# Substitutions in an antibody Fv against a putative quinol monooxygenase

The target is a putative quinol monooxygenase from Plasticicumulans sp.

Target sequence: MLTVIARIEARPEFAACLKQAMLALLAPTRAEPGCLAYELLESSDDPALIFFHERWADRDALEAHWQSAHLLAYRDATKGWIDRRELTVLRPVEP

Starting heavy (HC) and light (LC) chains, each numbered sequentially: VH: DVQLQESGPSLVKPSQTLSLTCSVTGDSVSSNGWSWIRKFPGNRLEYMGYVYSKGNTRYNPSLKSRISITRDTSKNQYYLDLNSVTTEDTATYYCANITLDYWGQGTLVTVSA VL: DIVLTQSPATLSVTPGNSVSLSCRASQSVNDYLHWYQQKSHESPRLLIKYAKTLHSGIPSRFSGSGSGTDFTLSINSVETEDFGMYFCQQDFREIDTFGGGTKLEIK

The predicted pose of the binder on its target:
């Protein structure tokens, strides 16, 4: 089981349309095999700071998501709208 | 089905402004992002910058004080202006869409006295 | 700035053989790494998007792999039309940067 935290800093003039494009990812992503959770979050203080919080069954499911038609279309449509992105793939710490 | 074509002078003198036009067919300059890229002698590619659908721009910091990318939506064209050129600006200049999957043919610009 | 280093600078191959071209990033670009081909007197042609996705119209003998900092373009059974320059490009961080290229030439 993998957790992904994606931190996206939108260019301020594109923050609203970026969030609309991100919202459109939710339904098709949640329908993917191995998607356990897929949440879109925004900073309470900065409308241009947006996060995805995701859980995936395994690495294969996550990599299939990265090659999905809906994510690829989103990436192309939003090019130039994002100032900075960070993506961290995480696993549980075991005692 | 998107087509881009560069036009402008092939020779520019040092200290002058290099000005190029990209004519776009099959898409609107007002509905997308549009880029300039150059290729130096020796095959080094440099992304110069873009103009986007709201008229906002982003430029390579190495060119920031010298570069301007603008558009004319009525002509469906966008433009590159590079000020104060030197011989080191000699390159083939390409226009392309922001995702870099449609490119113009390229135009060689030589900067020489 | 993210520096992309391509190796080898030149690769000689007999048509029908397979090759792999390397691109290394100075810091992680996740999978925001794209591959282009440029033949003499032509514009760059997009081959692979996002490390692994074959662009529309590109022959299946081309494939991409890698993530983070180490990326590979593979050409299975090189054909004569494949000779030319190959560039990697990243758009994970503004401004986009290109690798220095690998020249694929006939052996």
């Amino acid at each position: 089981m993998l957790t992904v935290i994606a931190r996206i800093e939108a260019r301020p003039e594109f923050a609203a349309c970026l969030k609309q494009a991100m919202l459109a990812l939710l339904a098709p992503t949640r329908a993917e095999p191995g998607c356990l959770a897929y949440e879109l979050l925004e900073s309470s203080d900065d409308p241009a700071l947006i996060f995805f919080h995701e859980r995936w069954a395994d690495r294969d499911a996550l990599e299939a998501h990265w090659q999905s038609a809906h994510l690829l279309a989103y990436r192309d449509a939003t090019k130039g709208w994002i100032d900075r992105r960070e993506l961290t793939v995480l696993r549980p710490v075991e005692p | 089905d998107v087509q881009l074509q560069e036009s402008g002078p092939s020779l520019v003198k040092p200290s002058q402004t290099l000005s190029l036009t990209c004519s776009v067919t099959g898409d609107s300059v007002s509905s997308n992002g549009w880029s300039w890229i150059r290729k130096f002698p020796g095959n080094r590619l440099e992304y110069m910058g873009y103009v986007y659908s709201k008229g906002n721009t982003r430029y390579n910091p190495s060119l920031k004080s010298r570069i301007s990318i603008t558009r004319d939506t009525s002509k469906n064209q966008y433009y590159l202006d590079l000020n104060s050129v030197t011989t080191e600006d000699t390159a083939t200049y390409y226009c392309a869409n922001i995702t870099l999957d449609y490119w113009g043919q390229g135009t060689l610009v030589t900067v020489s006295a | 700035d993210i520096v992309l280093t391509q190796s080898p600078a030149t690769l000689s191959v007999t048509p029908g053989n397979s090759v792999s071209l390397s691109c290394r990033a100075s810091q992680s670009v996740n999978d925001y790494l794209h591959w282009y081909q440029q033949k003499s007197h032509e514009s760059p042609r997009l081959l692979i998007k996002y490390a692994k996705t074959l662009h529309s119209g590109i022959p299946s003998r081309f494939s991409g792999s890698g993530s983070g900092t180490d990326f590979t373009l593979s050409i299975n059974s090189v054909e004569t039309e494949d000779f030319g320059m190959y560039f990697c490009q990243q758009d994970f961080r503004e401004i986009d940067t290109f690798g220095g290229g690998t020249k694929l030439e006939i052996k």

All structures and effects on binding described here came from computation rather than experiment.

1. HC N56S, in CDR-H2, was predicted to strengthen binding. Like asparagine, the shorter serine hydrogen-bonded to target E13 and packed against target F14, so the local contacts did not explain the gain. Elsewhere, LC Y50 acquired a hydrogen bond to target D76. This design became the baseline.

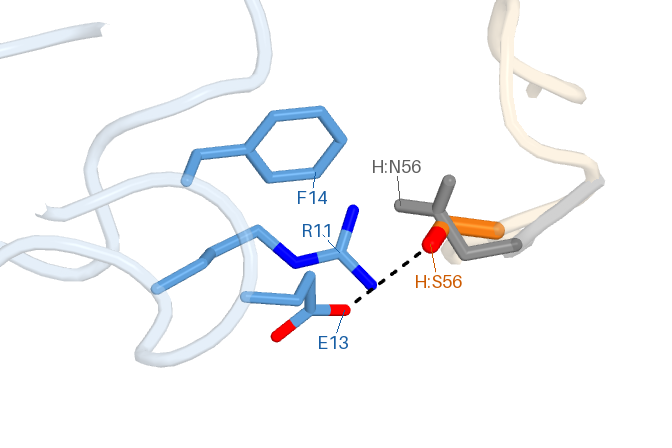
HC N56S is shown near target R11, E13 and F14, with the old side chain gray, the new one orange and target residues blue. Dashes in these pictures mark polar contacts in a single prediction; the text goes by what most predictions agree on, which may be fewer bonds.

2. LC F92L, in CDR-L3, was predicted to weaken binding and was discarded. Leucine still lay against target R85, but the backbone hydrogen bond to that strand residue was lost. An aromatic ring may hold the loop against the strand better than a branched side chain does.

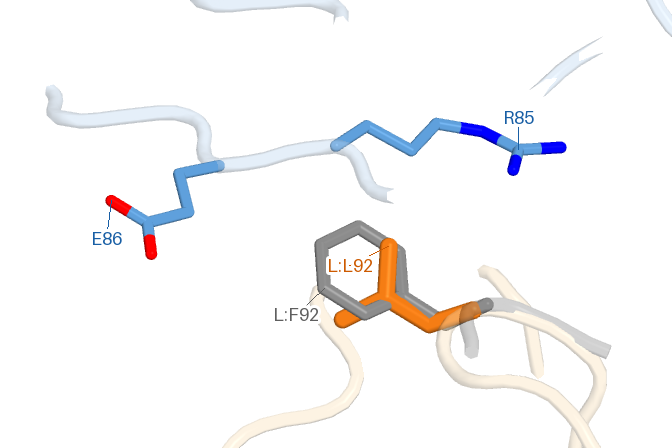
LC F92L is shown with target R85 and E86.

3. HC L100M, in CDR-H3, left the modelled interface about the same. Both hydrophobic side chains only grazed target K79, so methionine's flexibility had little surface to exploit. Leucine was retained.

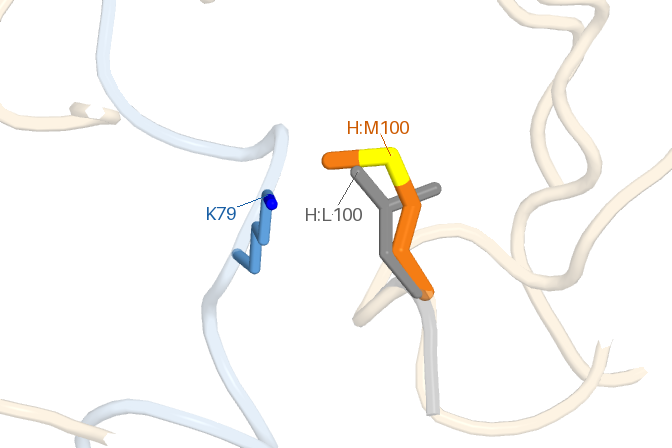
HC L100M is shown with target K79.

4. HC T57G, in CDR-H2, made little difference to predicted binding and was not kept. Threonine's backbone hydrogen bond to target R11 dwindled to a marginal contact, and HC T99 stopped packing on target K79. Neither interaction appeared essential.

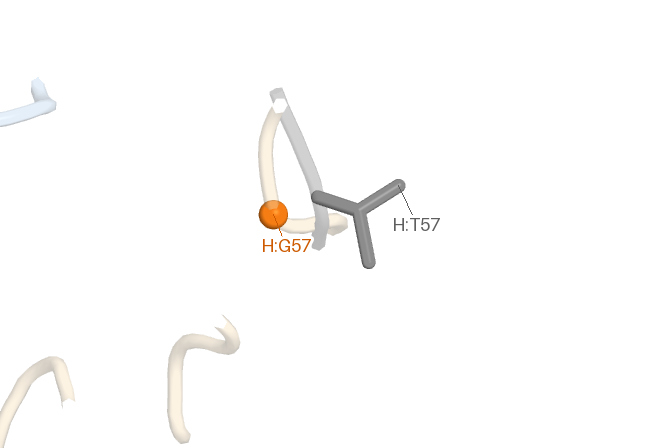
The site of HC T57G is shown, with no target residue near enough to be drawn.

5. With HC R58I, also in CDR-H2, the modelled interface deteriorated. Arginine had formed a salt bridge with target D83 while lying near the like-charged target R11. Isoleucine removed that clash of charges and packed on R11, but gave up the bridge, which was apparently worth more. The baseline stood.

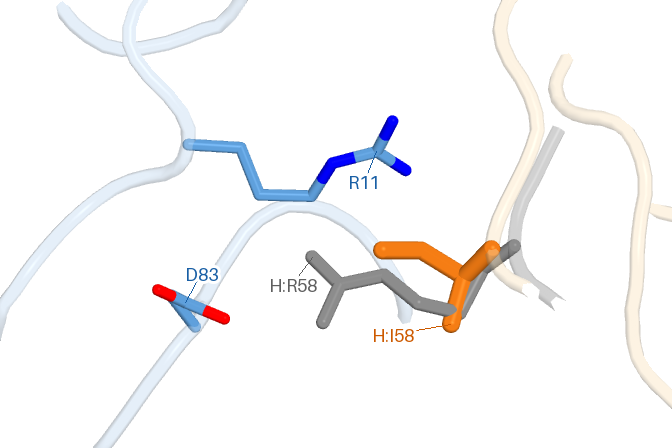
HC R58I is shown with target R11 and D83.

6. LC Y32Q, in CDR-L1, was predicted to weaken binding greatly and was rejected. Tyrosine had packed against both target R75, on a helix, and target R85, on a strand. Glutamine kept the R85 packing and added a hydrogen bond there, but lost R75. Aromatic rings pair well with arginine side chains, and one polar bond was probably a poor replacement.

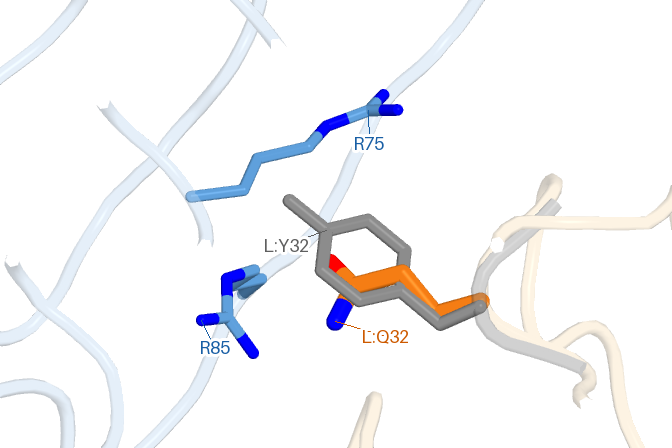
LC Y32Q is shown with target R75 and R85.

7. LC D96L, in CDR-L3, caused the modelled interface to deteriorate sharply. Aspartate had formed a salt bridge with K79 in a target loop, which leucine cannot do. The variant could not be placed reliably on the target, so its contacts were unknown, but the lost charge pair was a likely cause. Aspartate stayed.

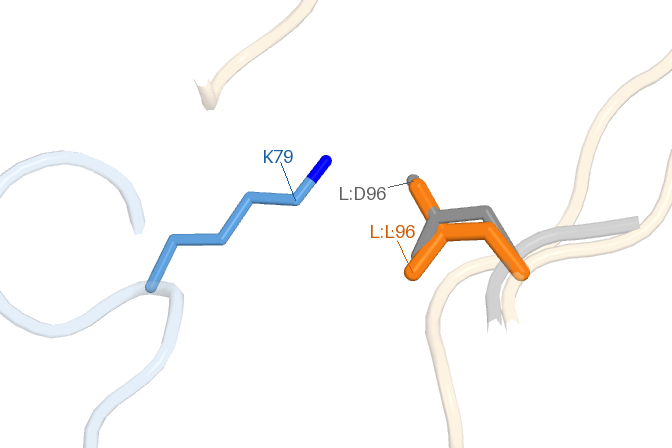
LC D96L is shown with target K79, the variant overlaid on the baseline pose.

8. LC Y50F, in CDR-L2, had no clear effect on predicted binding and was not adopted. The ring still packed on target L72 and R75. The hydrogen bond to target D76 disappeared with the hydroxyl, while the residue's backbone bonded to target Q67. The hydroxyl thus seemed dispensable.

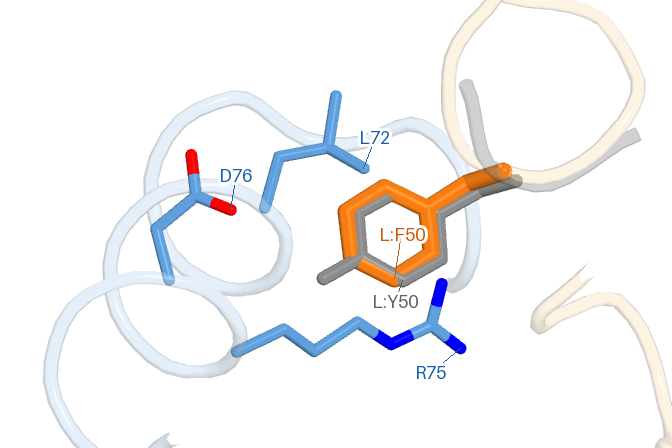
LC Y50F is shown with target L72, R75 and D76.

9. LC N30S/F92Y, spanning CDR-L1 and CDR-L3, improved the modelled interface and became the baseline. Y92 preserved phenylalanine's packing and backbone hydrogen bond with target R85, and also packed on target L87 and hydrogen-bonded to its backbone. Whereas N30 had packed on L87, S30 only brushed it and target W66. LC D31 gained packing on W66, and LC Y50 lost its bond to target D76. Tyrosine's extra reach offered a plausible explanation, but neither substitution was tested alone.

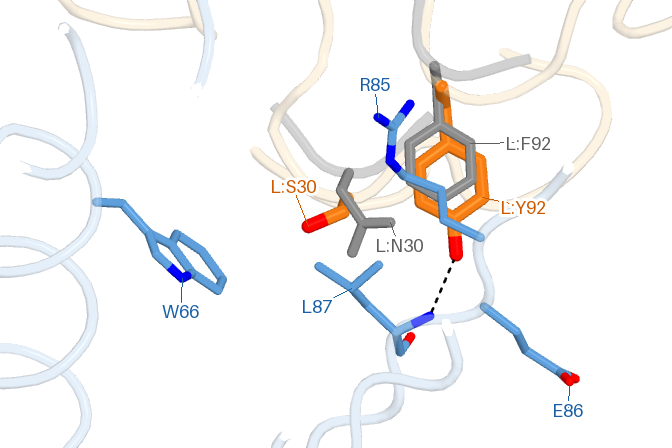
LC N30S/F92Y is shown with target W66, R85, E86 and L87.

10. LC Y32R was predicted to weaken binding severely and was dropped. Arginine still packed on target R85, but replaced the ring's packing on target R75 with a positive charge close to both, probably causing repulsion. LC Y92 also lost its packing on target L87. New hydrogen bonds from LC Y50 to target D76 and LC T53 to target Q67 did not compensate.

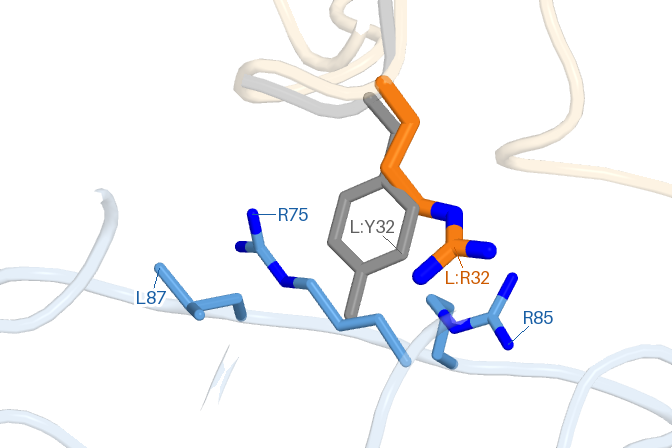
LC Y32R is shown with target R75, R85 and L87.

11. LC Y50F, repeated on the newer baseline, again left predicted binding essentially unchanged. Either ring packed on target L72 and R75, supporting the view that the hydroxyl mattered little. Elsewhere, HC K54 gained a hydrogen bond to the backbone of target E13. Tyrosine was retained.

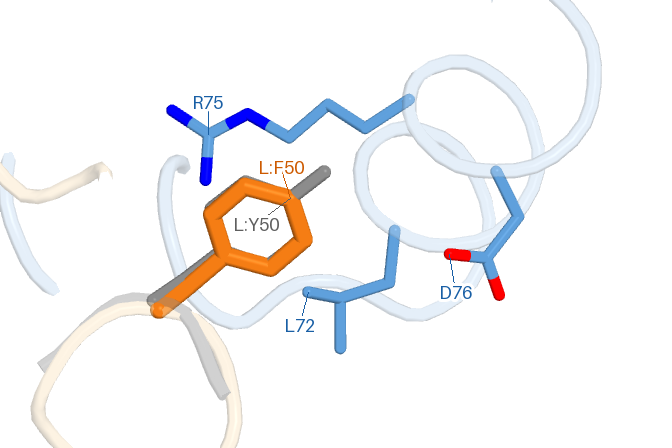
LC Y50F is shown with target L72, R75 and D76.

12. LC S30V was predicted to strengthen binding. Where serine had only skimmed target W66 and L87, valine packed against W66. Its branched, nonpolar side chain probably suited the tryptophan ring better than a small polar one did. The substitution was carried into the baseline.

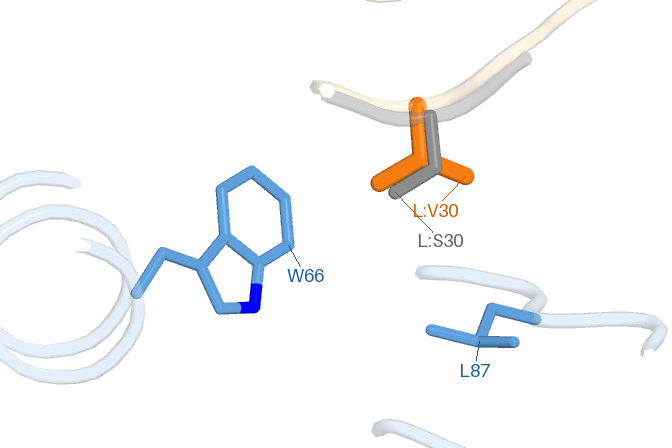
LC S30V is shown with target W66 and L87.

13. With LC D91N/D96S, both in CDR-L3, the modelled interface deteriorated greatly. Each aspartate had formed a salt bridge with target K79, and D91 had also packed on it and made a backbone hydrogen bond to target R85. The neutral replacements gave no dependable pose. Their separate effects were unresolved, but as in design 7, the lysine seemed to need acidic partners. Both aspartates stayed.

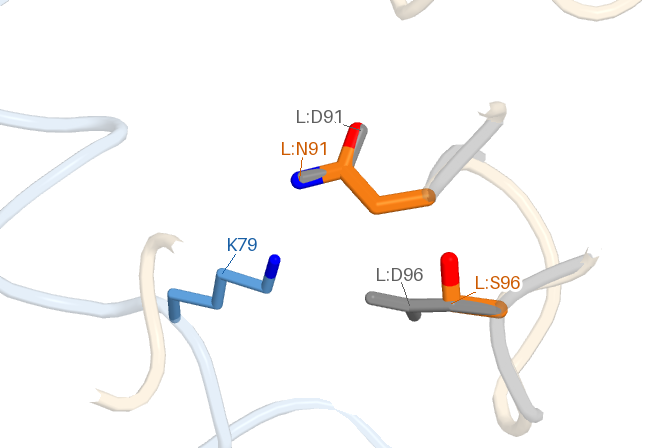
LC D91N/D96S is shown with target K79, the variant overlaid on the baseline pose.

14. HC R58K was roughly neutral for predicted binding and was not kept. Lysine maintained the salt bridge to target D83 without crowding target R11. HC Y52 gained packing on target G80 and a hydrogen bond to the target K79 backbone, and HC K54 bonded to the target E13 backbone. Together with design 5, this suggested that the positive charge mattered more than which residue supplied it.

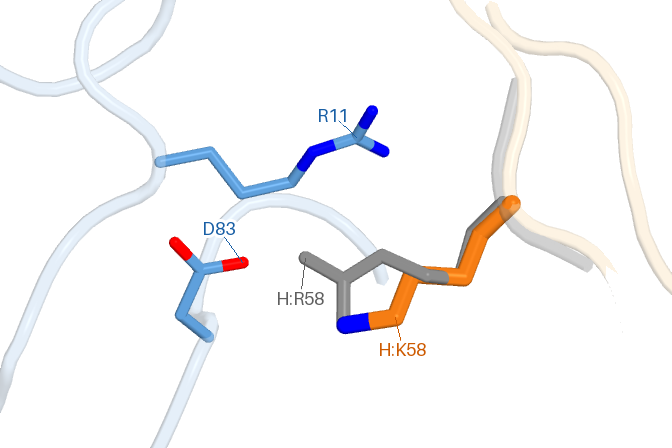
HC R58K is shown with target R11 and D83.

15. After HC S53A, in CDR-H2, the modelled interface was much as before. Serine had only grazed target F14, and alanine made no consistent contact, so little was at stake. The bond from HC K54 to the target E13 backbone reappeared without evident benefit. Serine remained.

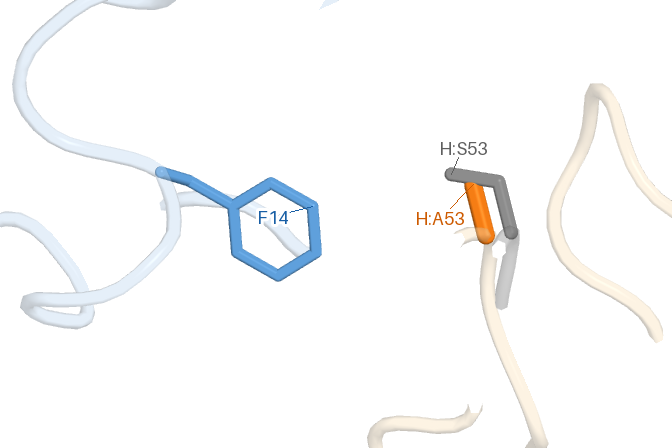
HC S53A is shown with target F14.

16. HC L100V did not appreciably alter predicted binding and was set aside. Leucine had no persistent target contact in this baseline, and valine merely brushed target K79, while HC K54 again bonded to the target E13 backbone. As in design 3, the position appeared peripheral.

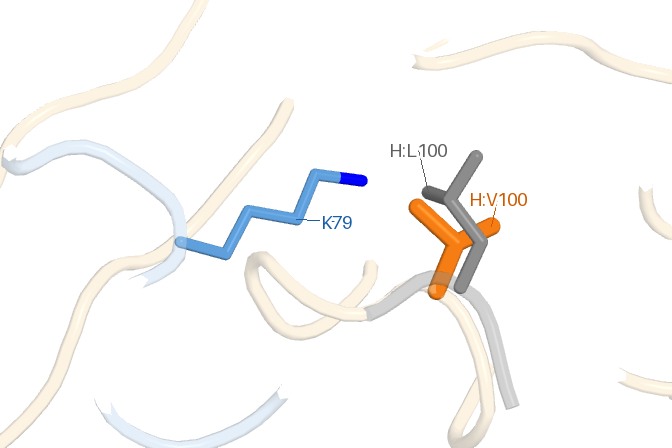
HC L100V is shown with target K79.

17. LC R93Y, in CDR-L3, left the modelled interface about level with the baseline and was not adopted. It removed a positive charge near target R84, but tyrosine found no lasting contact, and HC R58 gained packing on target R11. Any repulsion from R84 had presumably cost little.

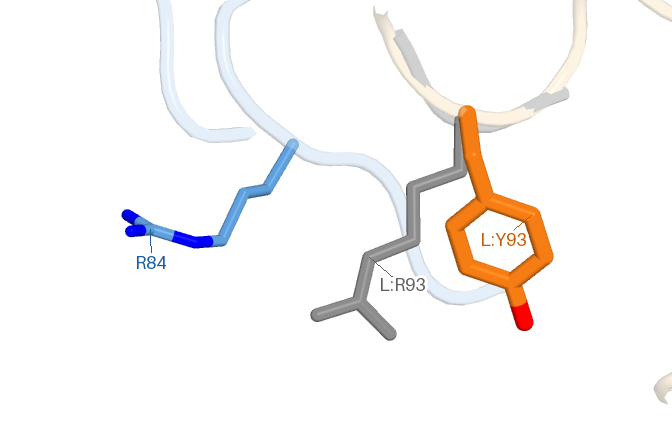
LC R93Y is shown with target R84.

Design 12 was the best overall, carrying HC N56S and LC N30V/F92Y relative to the start. Its interface was modelled with confidence, and it was predicted to bind much more strongly than the starting Fv.

Final sequences: VH: DVQLQESGPSLVKPSQTLSLTCSVTGDSVSSNGWSWIRKFPGNRLEYMGYVYSKGSTRYNPSLKSRISITRDTSKNQYYLDLNSVTTEDTATYYCANITLDYWGQGTLVTVSA VL: DIVLTQSPATLSVTPGNSVSLSCRASQSVVDYLHWYQQKSHESPRLLIKYAKTLHSGIPSRFSGSGSGTDFTLSINSVETEDFGMYFCQQDYREIDTFGGGTKLEIK

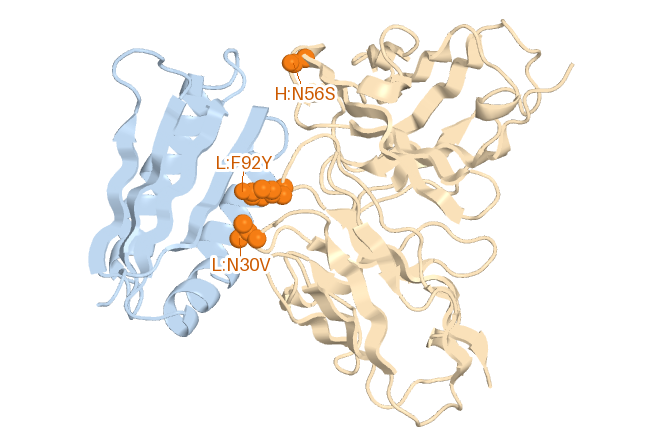
The final complex is shown with the target pale blue, the binder pale orange and the side chains that differ from the start as orange spheres.

Against this target, the predictions favored charge pairing combined with aromatic packing. Target K79 was served by the acidic LC D91 and D96, and target D83 by arginine or lysine at HC 58. Target R75 and R85 favored the ring of LC Y32, while either tyrosine or phenylalanine at LC 50 covered target L72 and R75. An aromatic residue suited LC 92, with tyrosine reaching target L87 in the best design. Valine at LC 30 suited target W66, and serine was preferred to asparagine at HC 56, beside target E13. HC 53, 57 and 100 and LC 93 tolerated the substitutions tried but gained nothing. The changes to avoid were removing the charged partners of target K79 or D83, exchanging the ring at LC 92 for leucine, and replacing LC Y32 with a flexible polar or positive side chain.